An asparagine on a loop of the CBM6 domain of endo-1,4-beta-xylanase A, from Thermoclostridium stercorarium, offers both its side chain and its backbone for hydrogen bonding. It lies in a site built largely of loops, against which a 68-residue minibinder sets its second and third helices. Every structure and effect on binding described here comes from computation, not experiment.

Target sequence: SIIEAEEYNSTNSSTLQVIGTPNNGRGIGYIENGNTVTYSNIDFGSGATGFSATVATEVNTSIQIRSDSPTGTLLGTLYVSSTGSWNTYQTVSTNISKITGVHDIVLVFSGPVNVDNFIFS

Starting binder: QISEEELEGLSPEEKAKVEKKREIEHFVANLKQIAEELASGEASEQERKVLIDLIGYYEEKILAVLAQ

The predicted pose of the binder on its target:
Amino acid sequence: SIIEAEEYNSTNSSTLQVIGTPNNGRGIGYIENGNTVTYSNIDFGSGATGFSATVATEVNTSIQIRSDSPTGTLLGTLYVSSTGSWNTYQTVSTNISKITGVHDIVLVFSGPVNVDNFIFS
Amino acid sequence: QISEEELEGLSPEEKAKVEKKREIEHFVANLKQIAEELASGEASEQERKVLIDLIGYYEEKILAVLAQ
């Protein structure tokens, strides 16, 4: 199911803020190189092999998906091309290594990107 | 090196100069982190391209601050 980006449990960022997104939504922004954001107790059940995020950015960037800690197992990397503006959201997807059961998930950011939500599939 | 108490005691013009310097130092720190990631040799070809694009982004942020 959809995970709201602003409903994170912890972050190492000193700049990250909850932001407004189109259609009266919310997300996260003001993200910088090396920032990490943790979502705890995600139940993958019998398994997920995909990751999609709805994002906006004016720069090419990437998001690593790691299990359990900021240096944990790298499940995959989402490469995000510029969407042309900080307010033009597109959904981008990647395959990830299969993950089952209950885990914390840490997103590790290479640079600026606004994130509305994401989903494991 | 200036404390938050010393900062609040400055004129608006002097405070703006300190804040500008802090902002530049912040973006320079981001550039240093990216350079270290590239120098490590651990990034994939695709990640290297992303990191190079991000150097350009942070450079533009610095130049914008300097133009104020």
């Amino acid at each position: 199911s959809i995970i709201e980006a602003e409903e994170y449990n912890s972050t190492n960022s000193s700049t990250l803020q909850v932001i407004g997104t189109p259609n009266n939504g919310r997300g996260i922004g003001y993200i910088e190189n090396g920032n990490t954001v943790t979502y705890s107790n995600i139940d993958f059940g019998s398994g997920a092999t995909g990751f999609s995020a709805t994002v906006a950015t004016e720069v090419n960037t990437s998001i690593q998906i790691r299990s359990d800690s900021p240096t944990g197992t790298l499940l995959g990397t989402l490469y995000v091309s510029s969407t042309g503006s900080w307010n033009t959201y597109q959904t981008v997807s990647t395959n990830i290594s299969k993950i089952t059961g209950v885990h914390d998930i840490v997103l590790v950011f290479s640079g600026p990107v606004n994130v509305d939500n994401f989903i494991f599939s | 090196q200036i404390s938050e108490e010393e900062l609040e005691g400055l004129s608006p013009e002097e405070k703006a100069k300190v804040e500008k310097k802090r902002e530049i130092e912040h973006f320079v720190a981001n550039l240093k982190q990216i350079a270290e990631e590239l120098a490590s040799g651990e990034a994939s070809e695709q990640e290297r391209k992303v990191l190079i694009d991000l150097i350009g982004y942070y450079e533009e942020k610095i130049l914008a601050v300097l133009a104020q």

That asparagine, target N33, initially meets binder Q33, I34 and Y58, while helix 3 also covers target V59 to S62, Y79 and S110 to P112. Each candidate makes substitutions in the template, the best binder so far.

The first candidate is N30F/E60R. N30, on helix 2, only grazes target E32 and N33, and E60, on helix 3, has no lasting contact. If we introduce the pair, we see tighter predicted binding, and both enter the template. F30 packs against target E32 and N33, R60 brushes target V59, and binder Y58 replaces H26 in hydrogen bonding to target E32. The ring plausibly covers surface that asparagine leaves open, although neither substitution is tested alone.

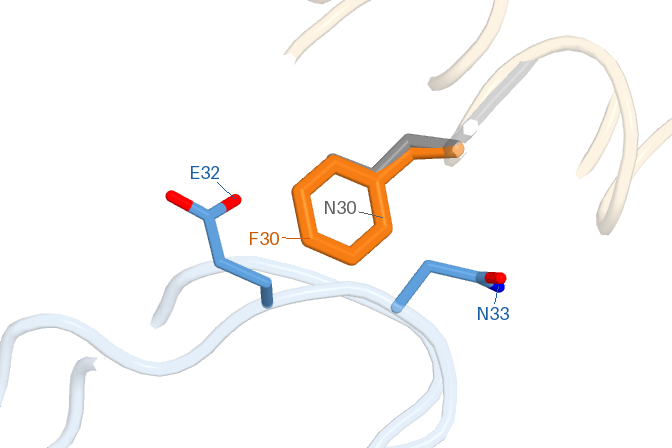
N30F beside target E32 and N33, with the old side chain gray, the new one orange and target residues blue. Each close-up shows one of several predicted models, with close polar atoms joined by dashes; the description keeps to bonds found in a majority of the models.

Q46E/L54N alters helix 3, where Q46 rests on target Y79 and L54 on target S110 and G111. The prediction classes this mutant as strongly affinity-reducing. No reliable pose emerges; exchanging leucine for an amide may remove useful nonpolar packing.

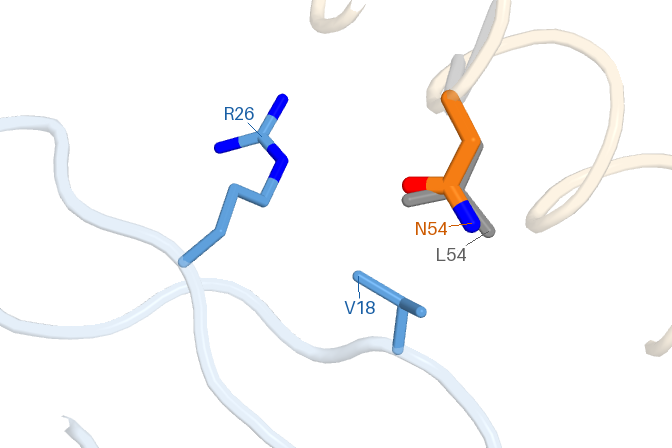
L54N with target V18 and R26.

F30Y/E47N changes the ring lying on target E32 and N33 and the helix 3 glutamate bonded to target S62. Due to these substitutions, the modelled interaction is severely undermined. The binder adopts another pose: its Y30 packs against target Y30, I31, E32 and P112 and bonds to the I31 and E32 backbone, while its N47 finds no steady partner. The added hydroxyl may encourage this rearrangement.

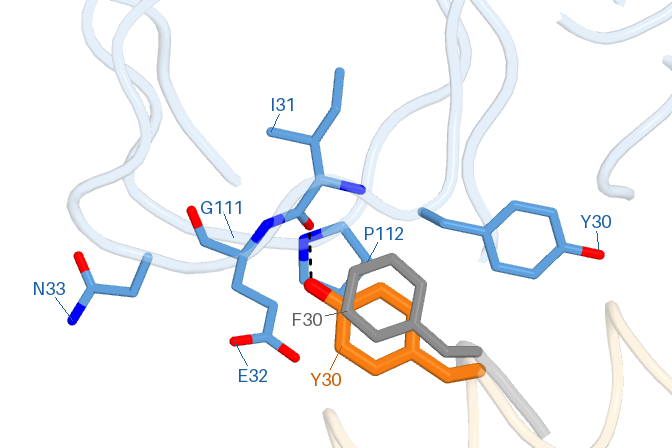
Binder F30Y with target Y30, I31, E32, N33 and P112.

In Q46I/V50T, both original residues touch target Y79, and V50 also meets target T61. With this pair, we see much looser predicted binding. The pose is uncertain, so a penalty for burying threonine's hydroxyl remains conjecture.

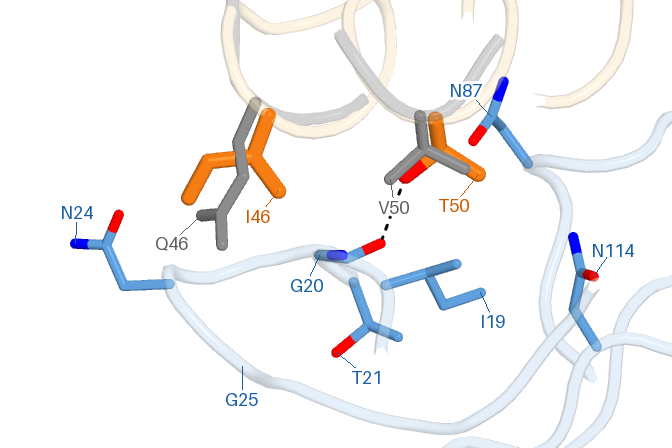
Q46I/V50T with target I19, G20, T21 and N24.

E47N/D53N replaces helix 3 carboxylates that hydrogen bond to target S62 and N60, respectively. Its computed classification is strongly affinity-reducing. In an altered pose, N47 merely skims target Q17 and N53 holds no contact. E47N is common to both repositioned candidates, which implicates it without isolating it.

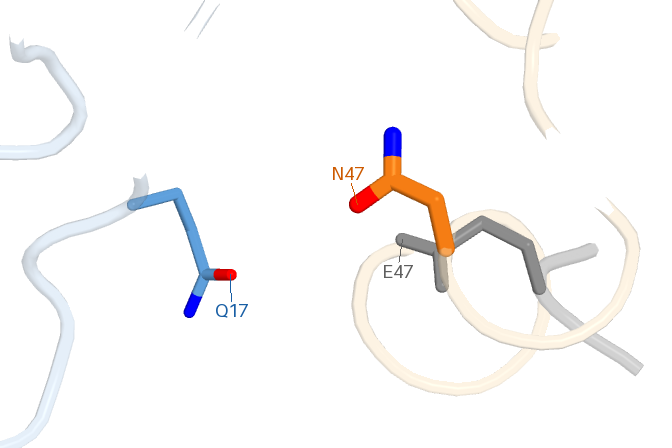
E47N with target Q17.

I34Y/E37I concerns helix 2, where I34 packs against target N33 and E37 hydrogen bonds to it. Owing to this pair, the predicted interaction is reinforced, and both are carried forward. Y34 keeps the packing and bonds to the backbone of target S110, whereas I37 makes no stable contact. Binder H26 regains its bond to target E32, D53 switches to the backbone of target N60, and E47 releases target S62. Tyrosine may help by spanning two target loops, though the gain belongs to the pair.

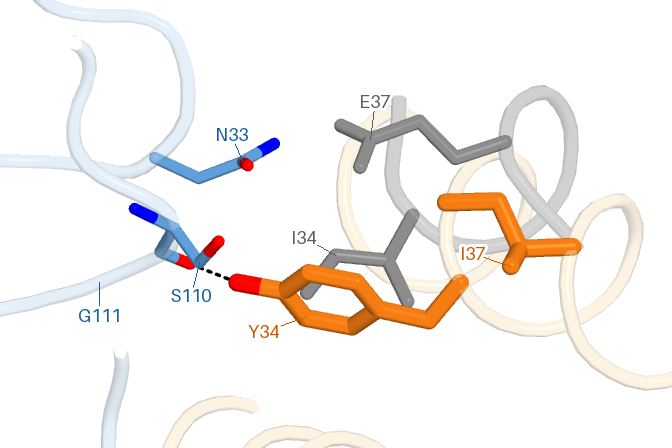
I34Y/E37I with target N33, S110 and G111.

Q46E/D53S/L54N runs along helix 3, whose residues here touch target Y79, V59 and N60, and V59 and S110, in that order. If we make these changes, predicted binding is far looser. Without a dependable pose, contacts cannot explain the loss, but the earlier Q46E/L54N pairing recurs.

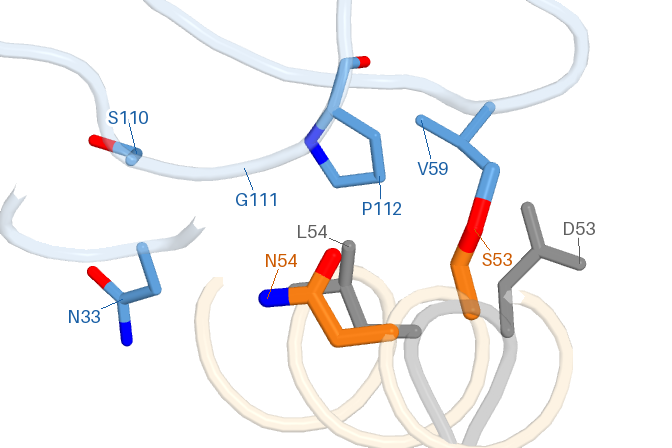
D53S/L54N with target N33, V59 and S110 to P112.

In H26K/D53S/E59Q, H26 on helix 2 packs and bonds with target E32, D53 contacts target V59 and N60, and E59 has no regular partner. The mutant is classed as slightly affinity-enhancing in the model and becomes the template. K26 forms a salt bridge with target E32, S53 retains packing and the backbone bond at target N60, and Q59 stays uninvolved. Charge pairing is a plausible source of the small gain, and serine appears sufficient for the backbone bond.

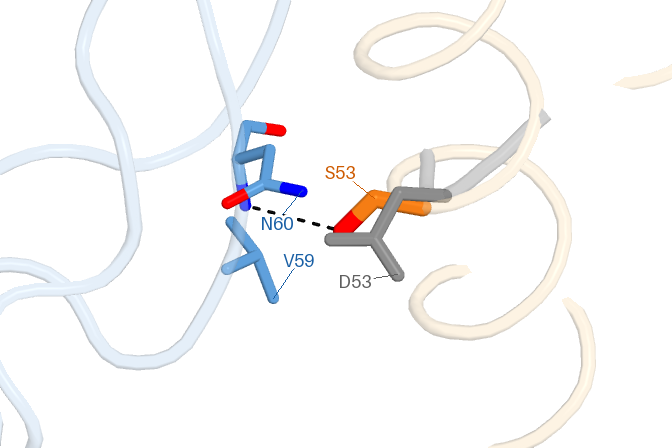
D53S with target V59 and N60.

V50Q/Y57V replaces a valine lying on target N60 and T61 and a tyrosine lying on target V59 and P112. These helix 3 substitutions greatly undermine the computed interaction. The binder cannot be placed with confidence; valine probably lacks the ring's reach, and glutamine may be too long or polar for its position.

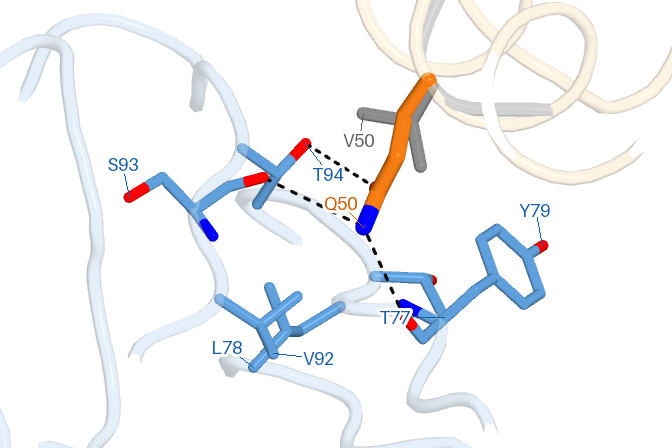
V50Q with target T77 to Y79 and V92 to T94.

Q33K/Y34F/Q46E involves Q33, bonded to target N33, Y34, spanning target N33 and S110, and Q46, on target Y79. On introducing it, we see roughly steady predicted binding, and the template is retained. K33 keeps the hydrogen bond, F34 and E46 keep their packing, and the bond to target S110 disappears. Binder K49 gains contacts with target N60 and S81, so the tyrosine hydroxyl may be either dispensable or compensated.

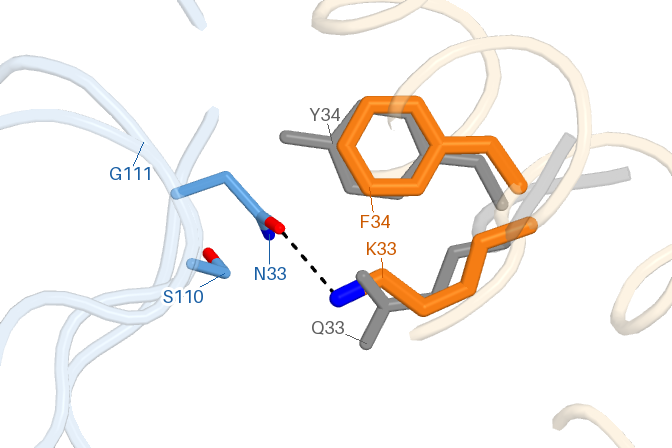
Q33K/Y34F with target N33, S110 and G111.

In K49S/L51A/L54N, on helix 3, K49 grazes target N60, L51 lacks a steady contact, and L54 covers target S110 and G111. The predicted class is affinity-reducing. S49 bonds to target N60 and N54 to its backbone, yet these polar contacts apparently fail to repay the lost leucine packing. L51A could also affect the binder's own fold.

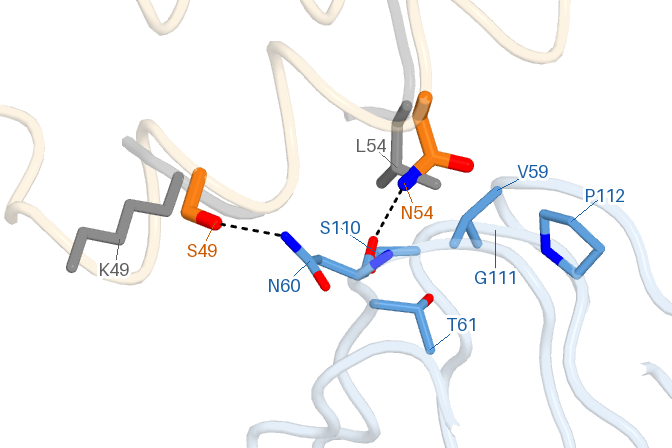
K49S/L54N with target V59 to T61 and S110 to P112.

Y34S/S44A/Y57R exchanges the rings on target N33 and S110 and on target V59 and P112, plus a loop serine that brushes target Y79. As a result, the modelled interaction is badly undermined. No trustworthy pose remains, perhaps because neither serine nor flexible arginine reproduces an aromatic face.

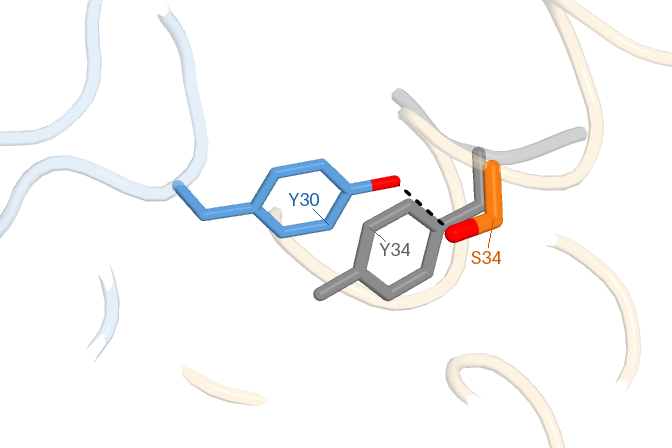
Y34S with target Y30.

Q33D/L54N alters the glutamine bonded to target N33 and the leucine over target S110 and G111. If we introduce both, we see looser predicted binding. D33 scarcely reaches target N33, while N54 bonds to the side chain and backbone of target S110. Again new hydrogen bonds accompany a loss, possibly because an amide must give up water to form them.

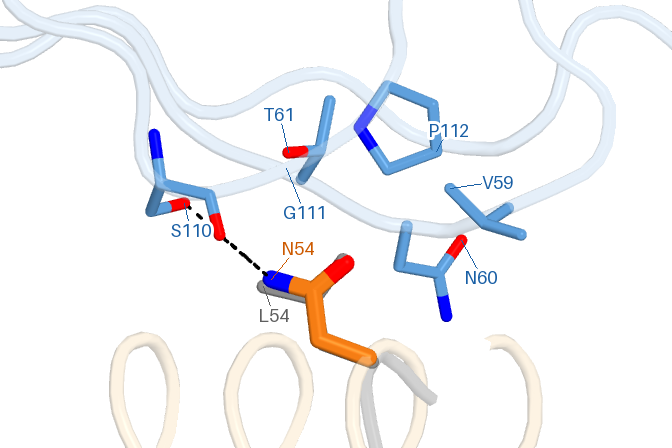
L54N with target V59 to T61 and S110 to P112.

Y34N/L54N puts amides in place of the tyrosine on target N33 and S110 and the leucine on target S110 and G111. Computation classes the mutant as strongly affinity-reducing. Its placement is unresolved, which may reflect packing lost from both helices.

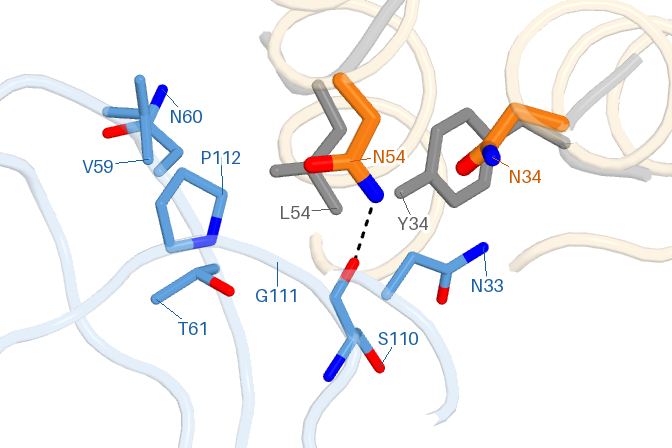
Y34N/L54N with target N33, V59 to T61 and S110 to P112.

F30M/L54N changes the same leucine along with the ring on target E32 and N33. Due to this pair, the predicted interaction is sharply undermined. No convincing pose is found, and methionine's effect cannot be separated from that of L54N.

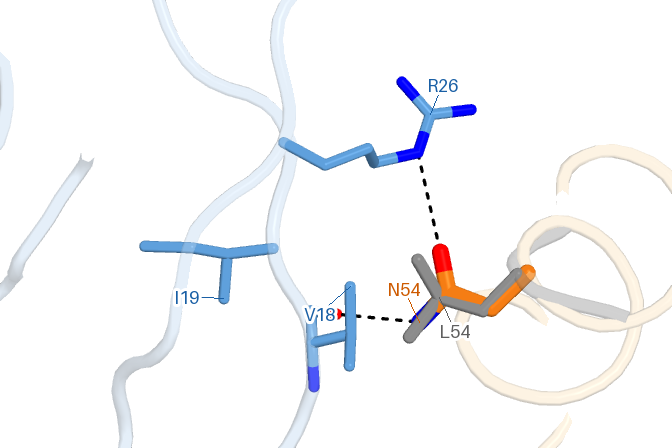
L54N with target V18, I19 and R26.

The best design overall carries H26K/N30F/I34Y/E37I/D53S/E59Q/E60R. Its interface is confidently modelled, and its predicted binding is far better than that of the starting binder.

Final sequence: QISEEELEGLSPEEKAKVEKKREIEKFVAFLKQYAEILASGEASEQERKVLISLIGYYQRKILAVLAQ

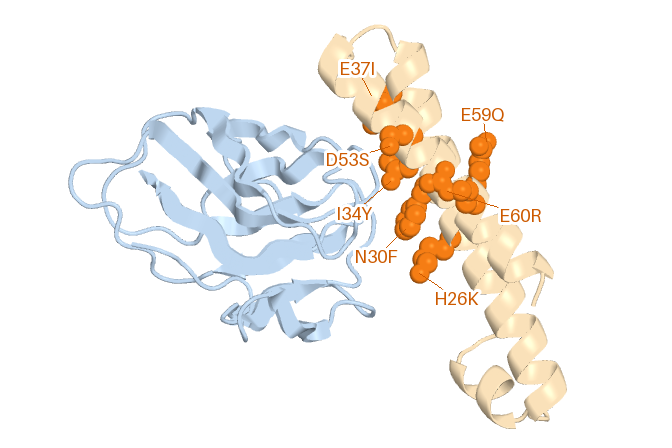
The final complex, with the target pale blue, the binder pale orange and side chains that differ from the start as orange spheres.

On binder helix 2, the predictions favor a positive charge at 26 opposite target E32, with phenylalanine at 30, a long hydrogen-bonding side chain at 33 and an aromatic ring at 34 gathered around target N33. On helix 3, they favor keeping Q46 on target Y79, compact V50 on target N60 and T61, and nonpolar L54 on target S110 and G111. A small polar residue at 53 suffices for the target N60 backbone, while binder Y57 and Y58 cover target V59, P112 and N33.

The predictions disfavor combinations that remove the rings at 34 or 57, make position 50 polar, or place asparagine at 47 or 54. These substitutions always occur alongside others, so individual preferences are inferred, but every candidate containing L54N fares worse. This site appears to reward hydrogen bonds that accompany packing more than those that replace it.